# A helical minibinder at the loops of a Tudor domain-containing protein

A phenylalanine, set between a tyrosine and a proline in a largely hydrophobic loop, marks this site on a Tudor domain-containing protein from Strongyloidea. Every structure and binding effect described here is computed, not measured.

Target sequence: MGKVLFEDDWCKITPDHLSIKCYYFPIGKRKKIDSTMIRGVYYVVQDLSDQWYKVKGWGMAITPCWWACDTLRCCHGSSNTYYNVVIDCGEATYKGFTVMNIGEFLRQLKLVAPHALYLNELPF

Starting binder: SREMLREAWLIYLPYLLYDYKKYMEENGGDLAKAAAESSRVMGWDVEAEDVIAYFEALKKMLEKYEAGELTLEEFDELFDEYMRKIE

Predicted complex (target, then binder):
């Protein structure tokens, strides 16, 4: 159903949807978010010292955010840069997941959700 | 990704099997009922058939796990079978 604009191990962007892979651990099903419903996109480099109490490797964190599975969140080692991305799509909880190539991810997401707020910070 | 899910299952397998046993016991051994209750408690927005497939995979792994017979190769085979069912 639509051209794949971005895809990595954790997510996929098409014109109609942002799909978050392995969102429902342990089932492993993705979460599809209608691109038109995206209200806010928040992104930060994964940083254990600053984020250990705000995020979780999977599922519902203490903060009002459900995290797709990344068992090494904030602990991926130093050879690559990993981001935590959080989506506000108007639902009761934020949707969290991992992205590596943040520049390309944001470029492509802005094409399908130009109406959303984009901030280099967490909303909590 | 599939490999990330596989690694997470390996890490958390004892806990996944413990939860499976708990839900089965609490639901009279009715797998479909146990799967539905687990999904409700955890807040999963997934099809019932996928949660049932998940519980069926855990049932097979538990039998071998408790016998001390679940090898990595057997885990991979059962995990692959599960993944084919939900994709």
């Amino acid at each position: 159903m639509g051209k794949v604009l971005f895809e990595d191990d954790w997510c996929k962007i098409t014109p109609d949807h942002l799909s978050i892979k392995c969102y429902y651990f342990p089932i492993g099903k993705r979460k599809k978010i209608d691109s038109t419903m995206i209200r806010g996109v928040y992104y930060v480099v994964q940083d254990l010292s600053d984020q250990w109490y705000k995020v979780k490797g999977w599922g519902m964190a203490i903060t009002p955010c459900w995290w797709a599975c990344d068992t090494l969140r904030c602990c991926h080692g130093s050879s690559n840069t990993y981001y935590n991305v959080v989506i506000d799509c108007g639902e009761a909880t934020y949707k969290g997941f991992t992205v590596m190539n943040i520049g390309e991810f944001l470029r492509q997401l802005k094409l399908v959700a130009p109406h959303a707020l984009y901030l280099n910070e967490l909303p909590f | 990704s599939r490999e990330m899910l596989r690694e997470a299952w390996l890490i958390y397998l004892p806990y996944l099997l413990y939860d499976y046993k708990k839900y089965m016991e609490e639901n009279g051994g009715d797998l479909a009922k146990a799967a539905a209750e687990s999904s409700r408690v955890m807040g999963w927005d997934v099809e019932a058939e996928d949660v049932i497939a998940y519980f069926e995979a855990l049932k097979k792994m538990l039998e071998k796990y408790e016998a001390g017979e679940l090898t990595l190769e057997e885990f991979d085979e059962l995990f692959d079978e599960y993944m084919r069912k939900i994709e």

Each mutant makes one substitution in the template, meaning the best design so far.

## Helix 1 and the target loops

Grafting leucine 5 to methionine onto the template leaves its predicted grip on the target about unchanged. Leu5 lies against target Cys22, Phe25, Pro26 and Gly28; methionine gives up Phe25 and Pro26 but reaches Trp58. One hydrophobic contact may offset another, and the template keeps leucine.

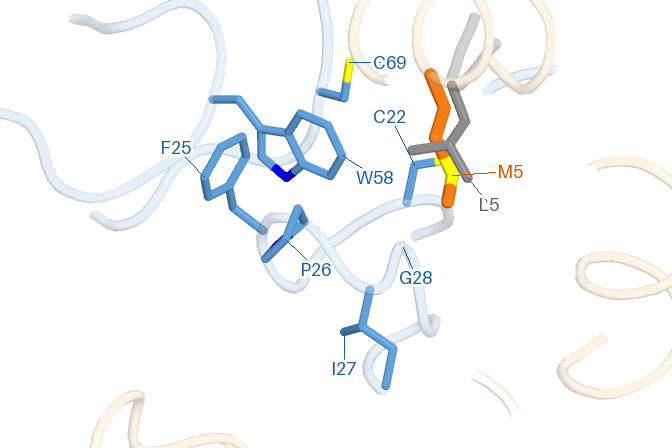
Leucine 5 (gray) to methionine (orange), with target residues including Cys22, Phe25 and Trp58 in blue. Dashes in these pictures mark polar contacts in a single prediction; the description keeps to bonds found in a majority of the models.

When it comes to methionine 4 to serine, predicted binding gets better. Met4 rests on target Trp10 and Cys69. Serine leaves Trp10, settles along Cys69, Asp70 and Thr71, and hydrogen-bonds to both backbone and side chain of Thr71, which binder Glu7 now bonds to as well. A small polar residue seems to suit this loop, and Ser4 joins the template.

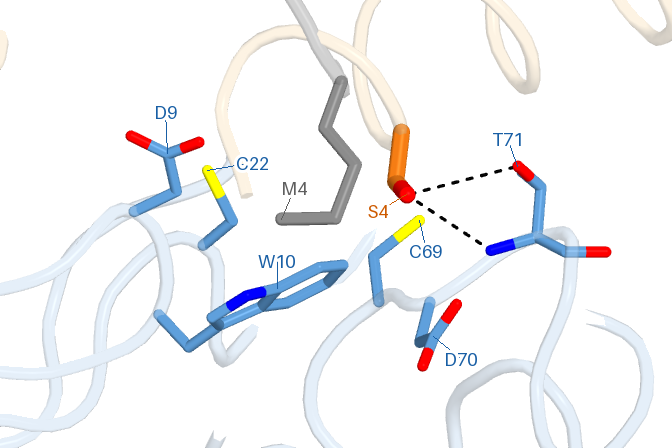
Methionine 4 to serine, with target Trp10, Cys69, Asp70 and Thr71.

The binder is changed from alanine 8 to glycine, and predicted binding is impaired. Alanine's methyl meets target Phe25 and Trp58, whereas glycine only grazes Thr71. Lost packing and a more flexible helix could both contribute.

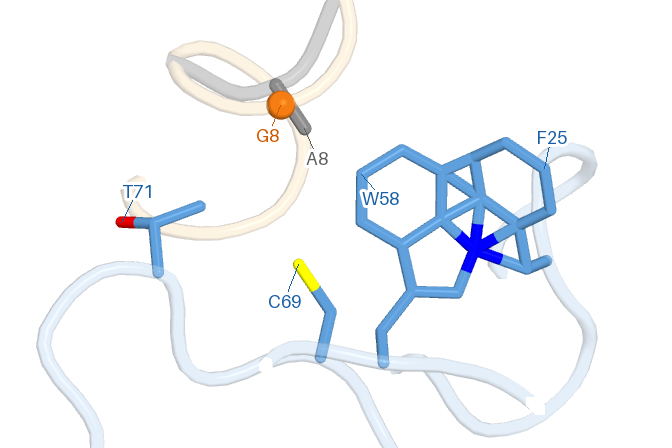
Alanine 8 to glycine, with target Phe25, Trp58 and Thr71.

Introducing tryptophan 9 to tyrosine loosens the modelled grip. Both residues hydrogen-bond to the backbone of target Pro26, and tyrosine adds packing on Phe25 and Pro26. However, binder Ser4 loses its bond to the target Thr71 side chain, so the cost may arise there.

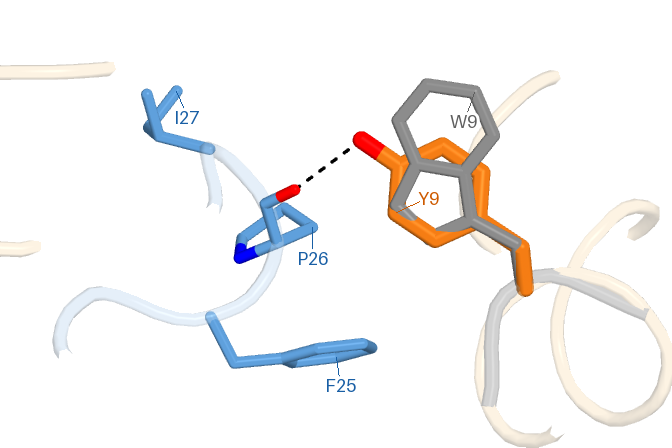
Tryptophan 9 to tyrosine, with target Phe25, Pro26 and Ile27.

With tyrosine 12 to arginine, computed binding gets better. In the template Tyr12 touches only target Trp58, while arginine spans Trp58 and Phe25; binder Glu7 also gains packing on target Thr71. A long, positively charged side chain plausibly suits the two aromatic rings. Arg12 is carried forward alongside Ser4.

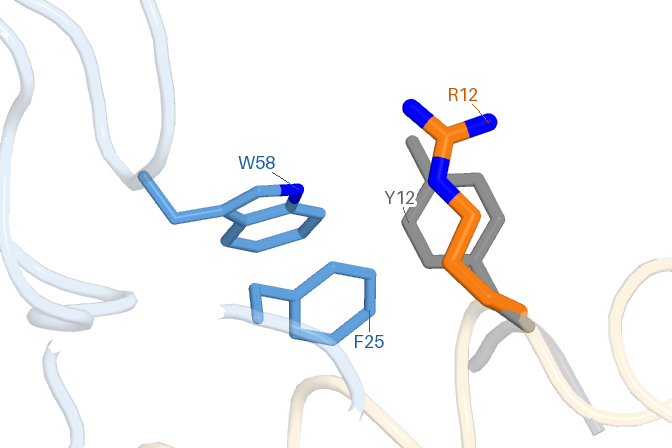
Tyrosine 12 to arginine, with target Phe25 and Trp58.

## The binder loop and the amino terminus

The binder is changed from valine 46 to alanine, and a large predicted impairment follows. Val46, in a binder loop, sits against target Tyr24 and Lys29. The mutant cannot be placed reliably, so lost hydrophobic packing is only a possible cause.

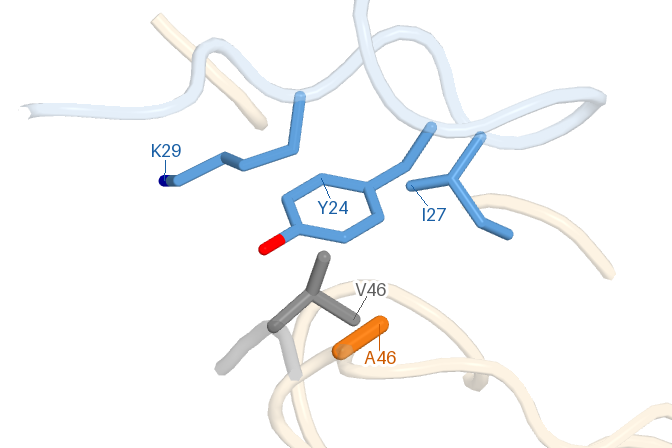
Valine 46 to alanine, with target Tyr24, Ile27 and Lys29.

Grafting serine 4 to histidine onto the template greatly loosens its predicted grip. Histidine keeps the hydrogen bonds to target Thr71 and adds contact with Trp10 and Leu72. These contacts do not explain the loss, though the ring may be too bulky here.

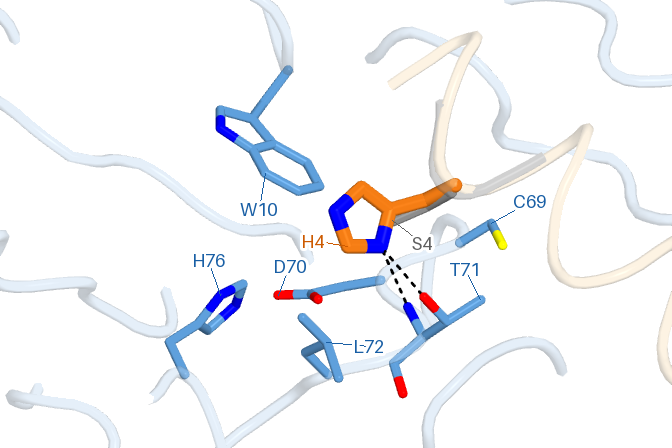
Serine 4 to histidine, with target Trp10, Thr71 and Leu72.

As for serine 1 to alanine, modelled binding gets worse. Ser1 touches target Asp9 and Trp10 and pairs its backbone with that of Cys69. Alanine keeps Trp10 but bonds to Asp9 instead of Cys69, suggesting that serine helps position the chain's tip.

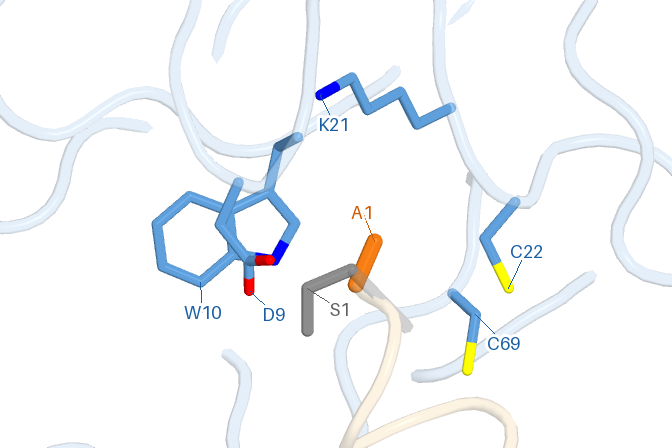
Serine 1 to alanine, with target Asp9, Trp10 and Cys69.

The binder is changed from tryptophan 44 to valine, and computed binding is severely impaired. The indole covers target Pro26 and Ile27, whereas valine finds no lasting contact, probably for lack of reach. New contacts from binder Met42 to target Pro26 and binder Asp45 to target Tyr24 do not compensate.

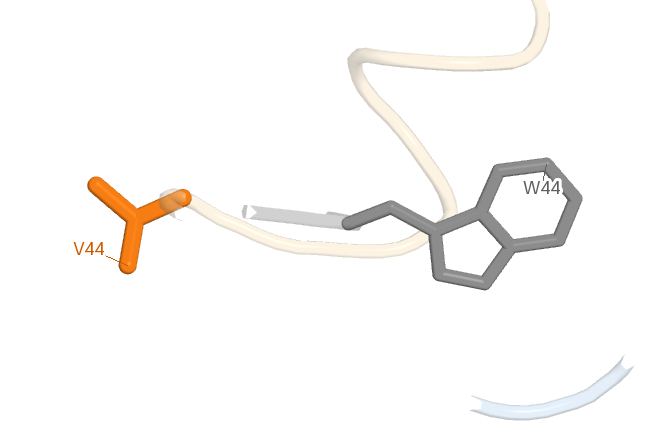
Tryptophan 44 to valine, with the old binder overlaid on the new pose and no target residue near enough to draw.

Introducing valine 46 to arginine sharply loosens the expected grip. The binder adopts a different pose, and arginine forms nothing stable in place of valine's contacts with target Tyr24 and Lys29. Its length, or its positive charge beside that lysine, may be responsible.

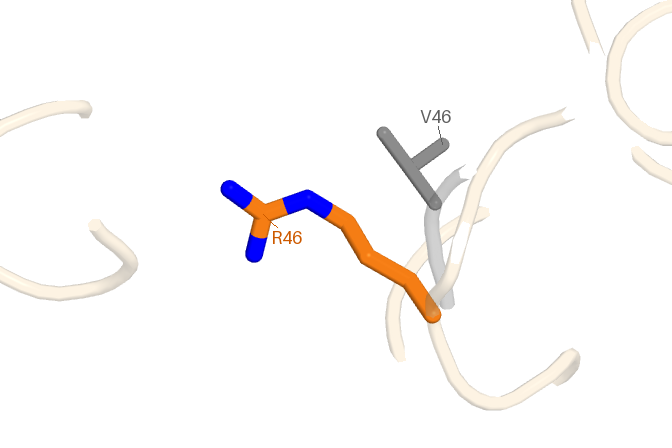
Valine 46 to arginine, with the old binder overlaid on the new pose and no target residue within drawing range.

## The target-facing side of helix 1

When it comes to alanine 8 to methionine, predicted binding gets much worse. Methionine retains target Trp58 but loses Phe25, as does binder Leu5. The longer side chain probably shifts the helix against the aromatic pair.

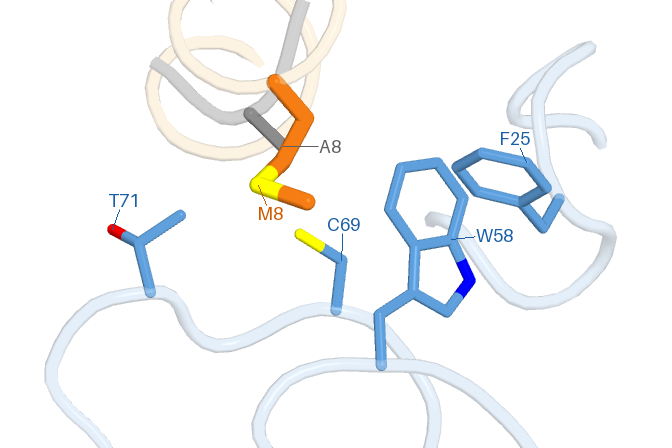
Alanine 8 to methionine, with target Phe25 and Trp58.

The binder is changed from alanine 8 to serine, and modelled binding is impaired. Again target Trp58 stays in contact while binder positions 5 and 8 lose target Phe25. Even an added hydroxyl seems unwelcome in this nonpolar spot.

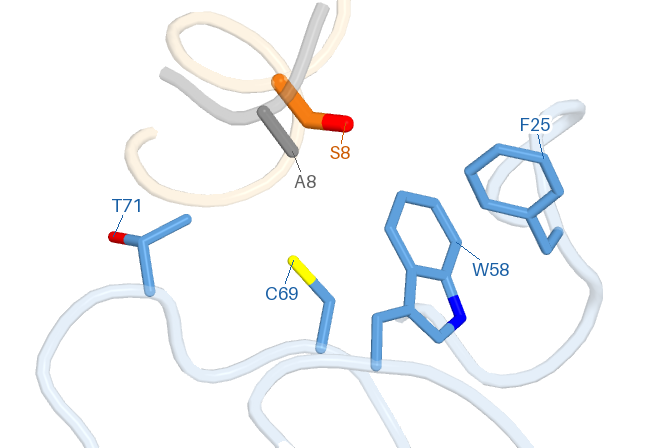
Alanine 8 to serine, with target Phe25 and Trp58.

Grafting serine 4 to tyrosine onto the template greatly loosens its computed grip. Tyrosine touches only target Trp10, abandoning Cys69, Asp70 and the hydrogen bonds to Thr71. As with histidine, size is a likely obstacle.

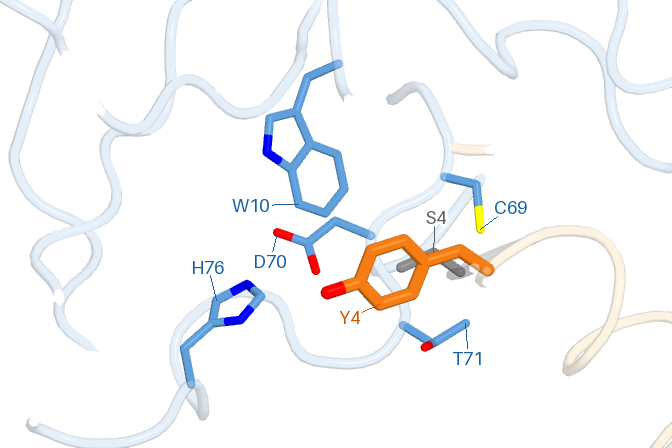
Serine 4 to tyrosine, with target Trp10, Cys69, Asp70 and Thr71.

With leucine 5 to isoleucine, predicted binding gets far worse. Both meet target Cys22, Phe25 and Gly28, so the direct contacts offer no explanation. Branching next to the backbone may disturb the helix, since binder Ser1 loses its bond to target Cys69, and binder Ser4 its bond to the target Thr71 side chain.

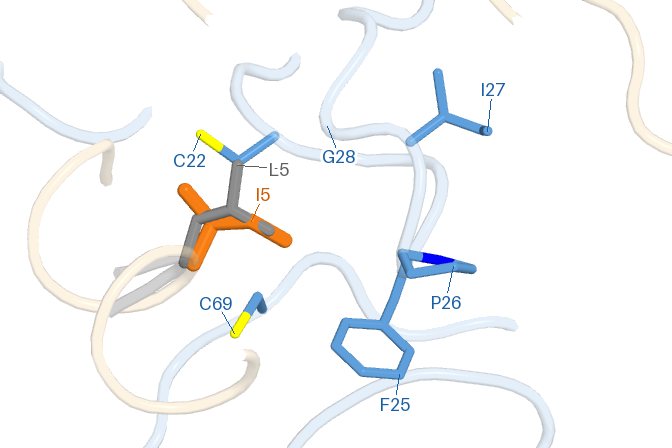
Leucine 5 to isoleucine, with target Cys22, Phe25 and Gly28.

The binder is changed from serine 4 to methionine, its starting residue, and a large predicted impairment follows. Methionine lies on target Trp10, Asp70 and Thr71 without serine's hydrogen bonds, and the binder Ser1 backbone switches from target Cys69 to Asp9. This supports a preference for a small polar side chain.

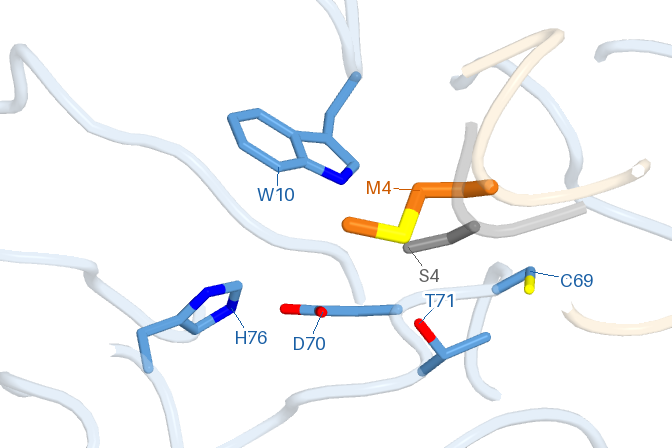
Serine 4 to methionine, with target Trp10, Asp70 and Thr71.

Introducing glutamate 7 to leucine loosens the modelled grip. Leucine still touches target Thr71 but cannot replace the carboxylate's hydrogen bond, and binder Ser4 also loses its bond to that side chain. The threonine appears to favor polar partners.

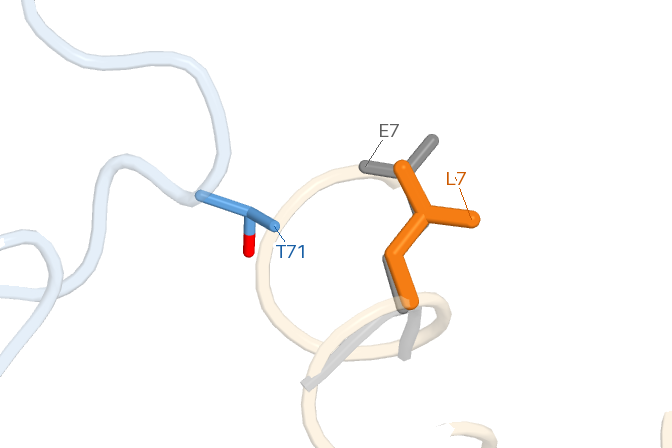
Glutamate 7 to leucine, with target Thr71.

As for leucine 5 to asparagine, computed binding gets far worse. No trustworthy pose emerges, so the new contacts are unknown. A polar amide is presumably a poor replacement for leucine against target Cys22, Phe25 and Gly28.

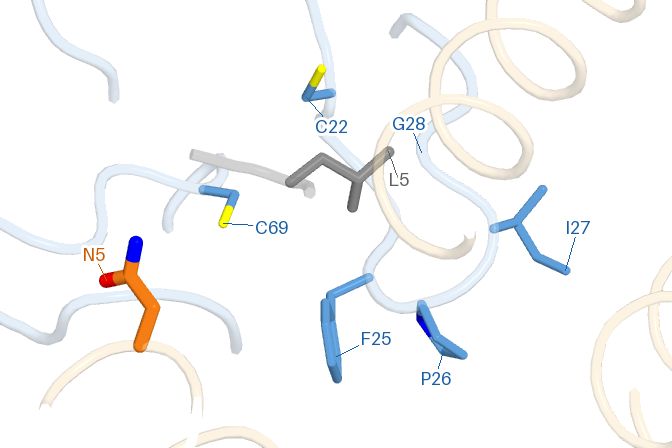
Leucine 5 to asparagine, with the mutant overlaid on the template's pose beside target Cys22, Phe25 and Gly28.

The binder is changed from arginine 12 to proline, and predicted binding is severely impaired. Arginine's packing on target Phe25 and Trp58 disappears, with no steady contact in its place. Proline also lacks a backbone amide hydrogen and probably distorts the helix.

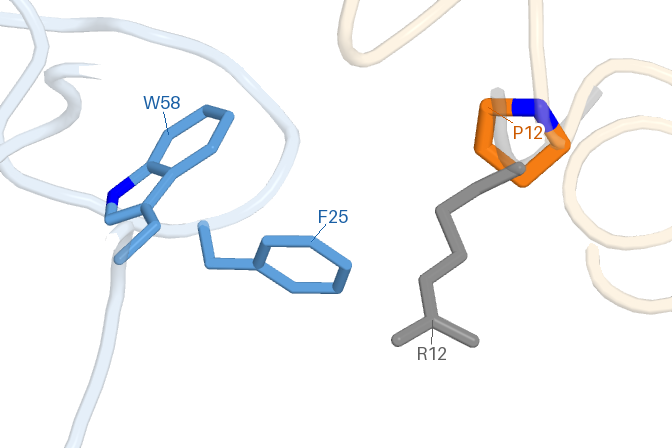
Arginine 12 to proline, with target Phe25 and Trp58.

## The whole interface

The best design carries methionine 4 to serine and tyrosine 12 to arginine. It is predicted to bind far better than the starting binder, with a confidently modelled interface.

Final binder: SRESLREAWLIRLPYLLYDYKKYMEENGGDLAKAAAESSRVMGWDVEAEDVIAYFEALKKMLEKYEAGELTLEEFDELFDEYMRKIE

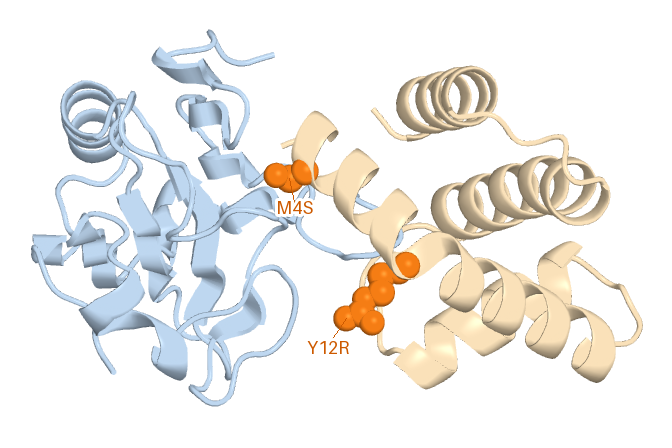
The final complex, with the target pale blue, the binder pale orange and the substituted Ser4 and Arg12 side chains as orange spheres.

Beside target Cys69 to Thr71, the predictions favor polar binder residues: serine at positions 1 and 4, and glutamate at 7. Around target Phe25 and Trp58, they favor alanine's lone methyl at binder position 8 and arginine at 12. Position 5 suits a hydrophobic side chain without branching next to the backbone, with leucine and methionine faring about equally.

Against target Tyr24 to Lys29, the predictions favor tryptophan at binder positions 9 and 44 and valine at 46. The salt bridge from binder Asp50 to target Lys29 persists, as do contacts from binder Leu16, Asp45, Tyr54, Tyr82 and Ile86, but no mutant tests their importance.

The models argue against bulk at binder positions 4 and 8, glycine or serine at 8, isoleucine or asparagine at 5, proline at 12, smaller residues at 44 and 46, and arginine at 46. Extra contacts alone do not ensure better predicted binding; the size and shape of each side chain appear to matter too.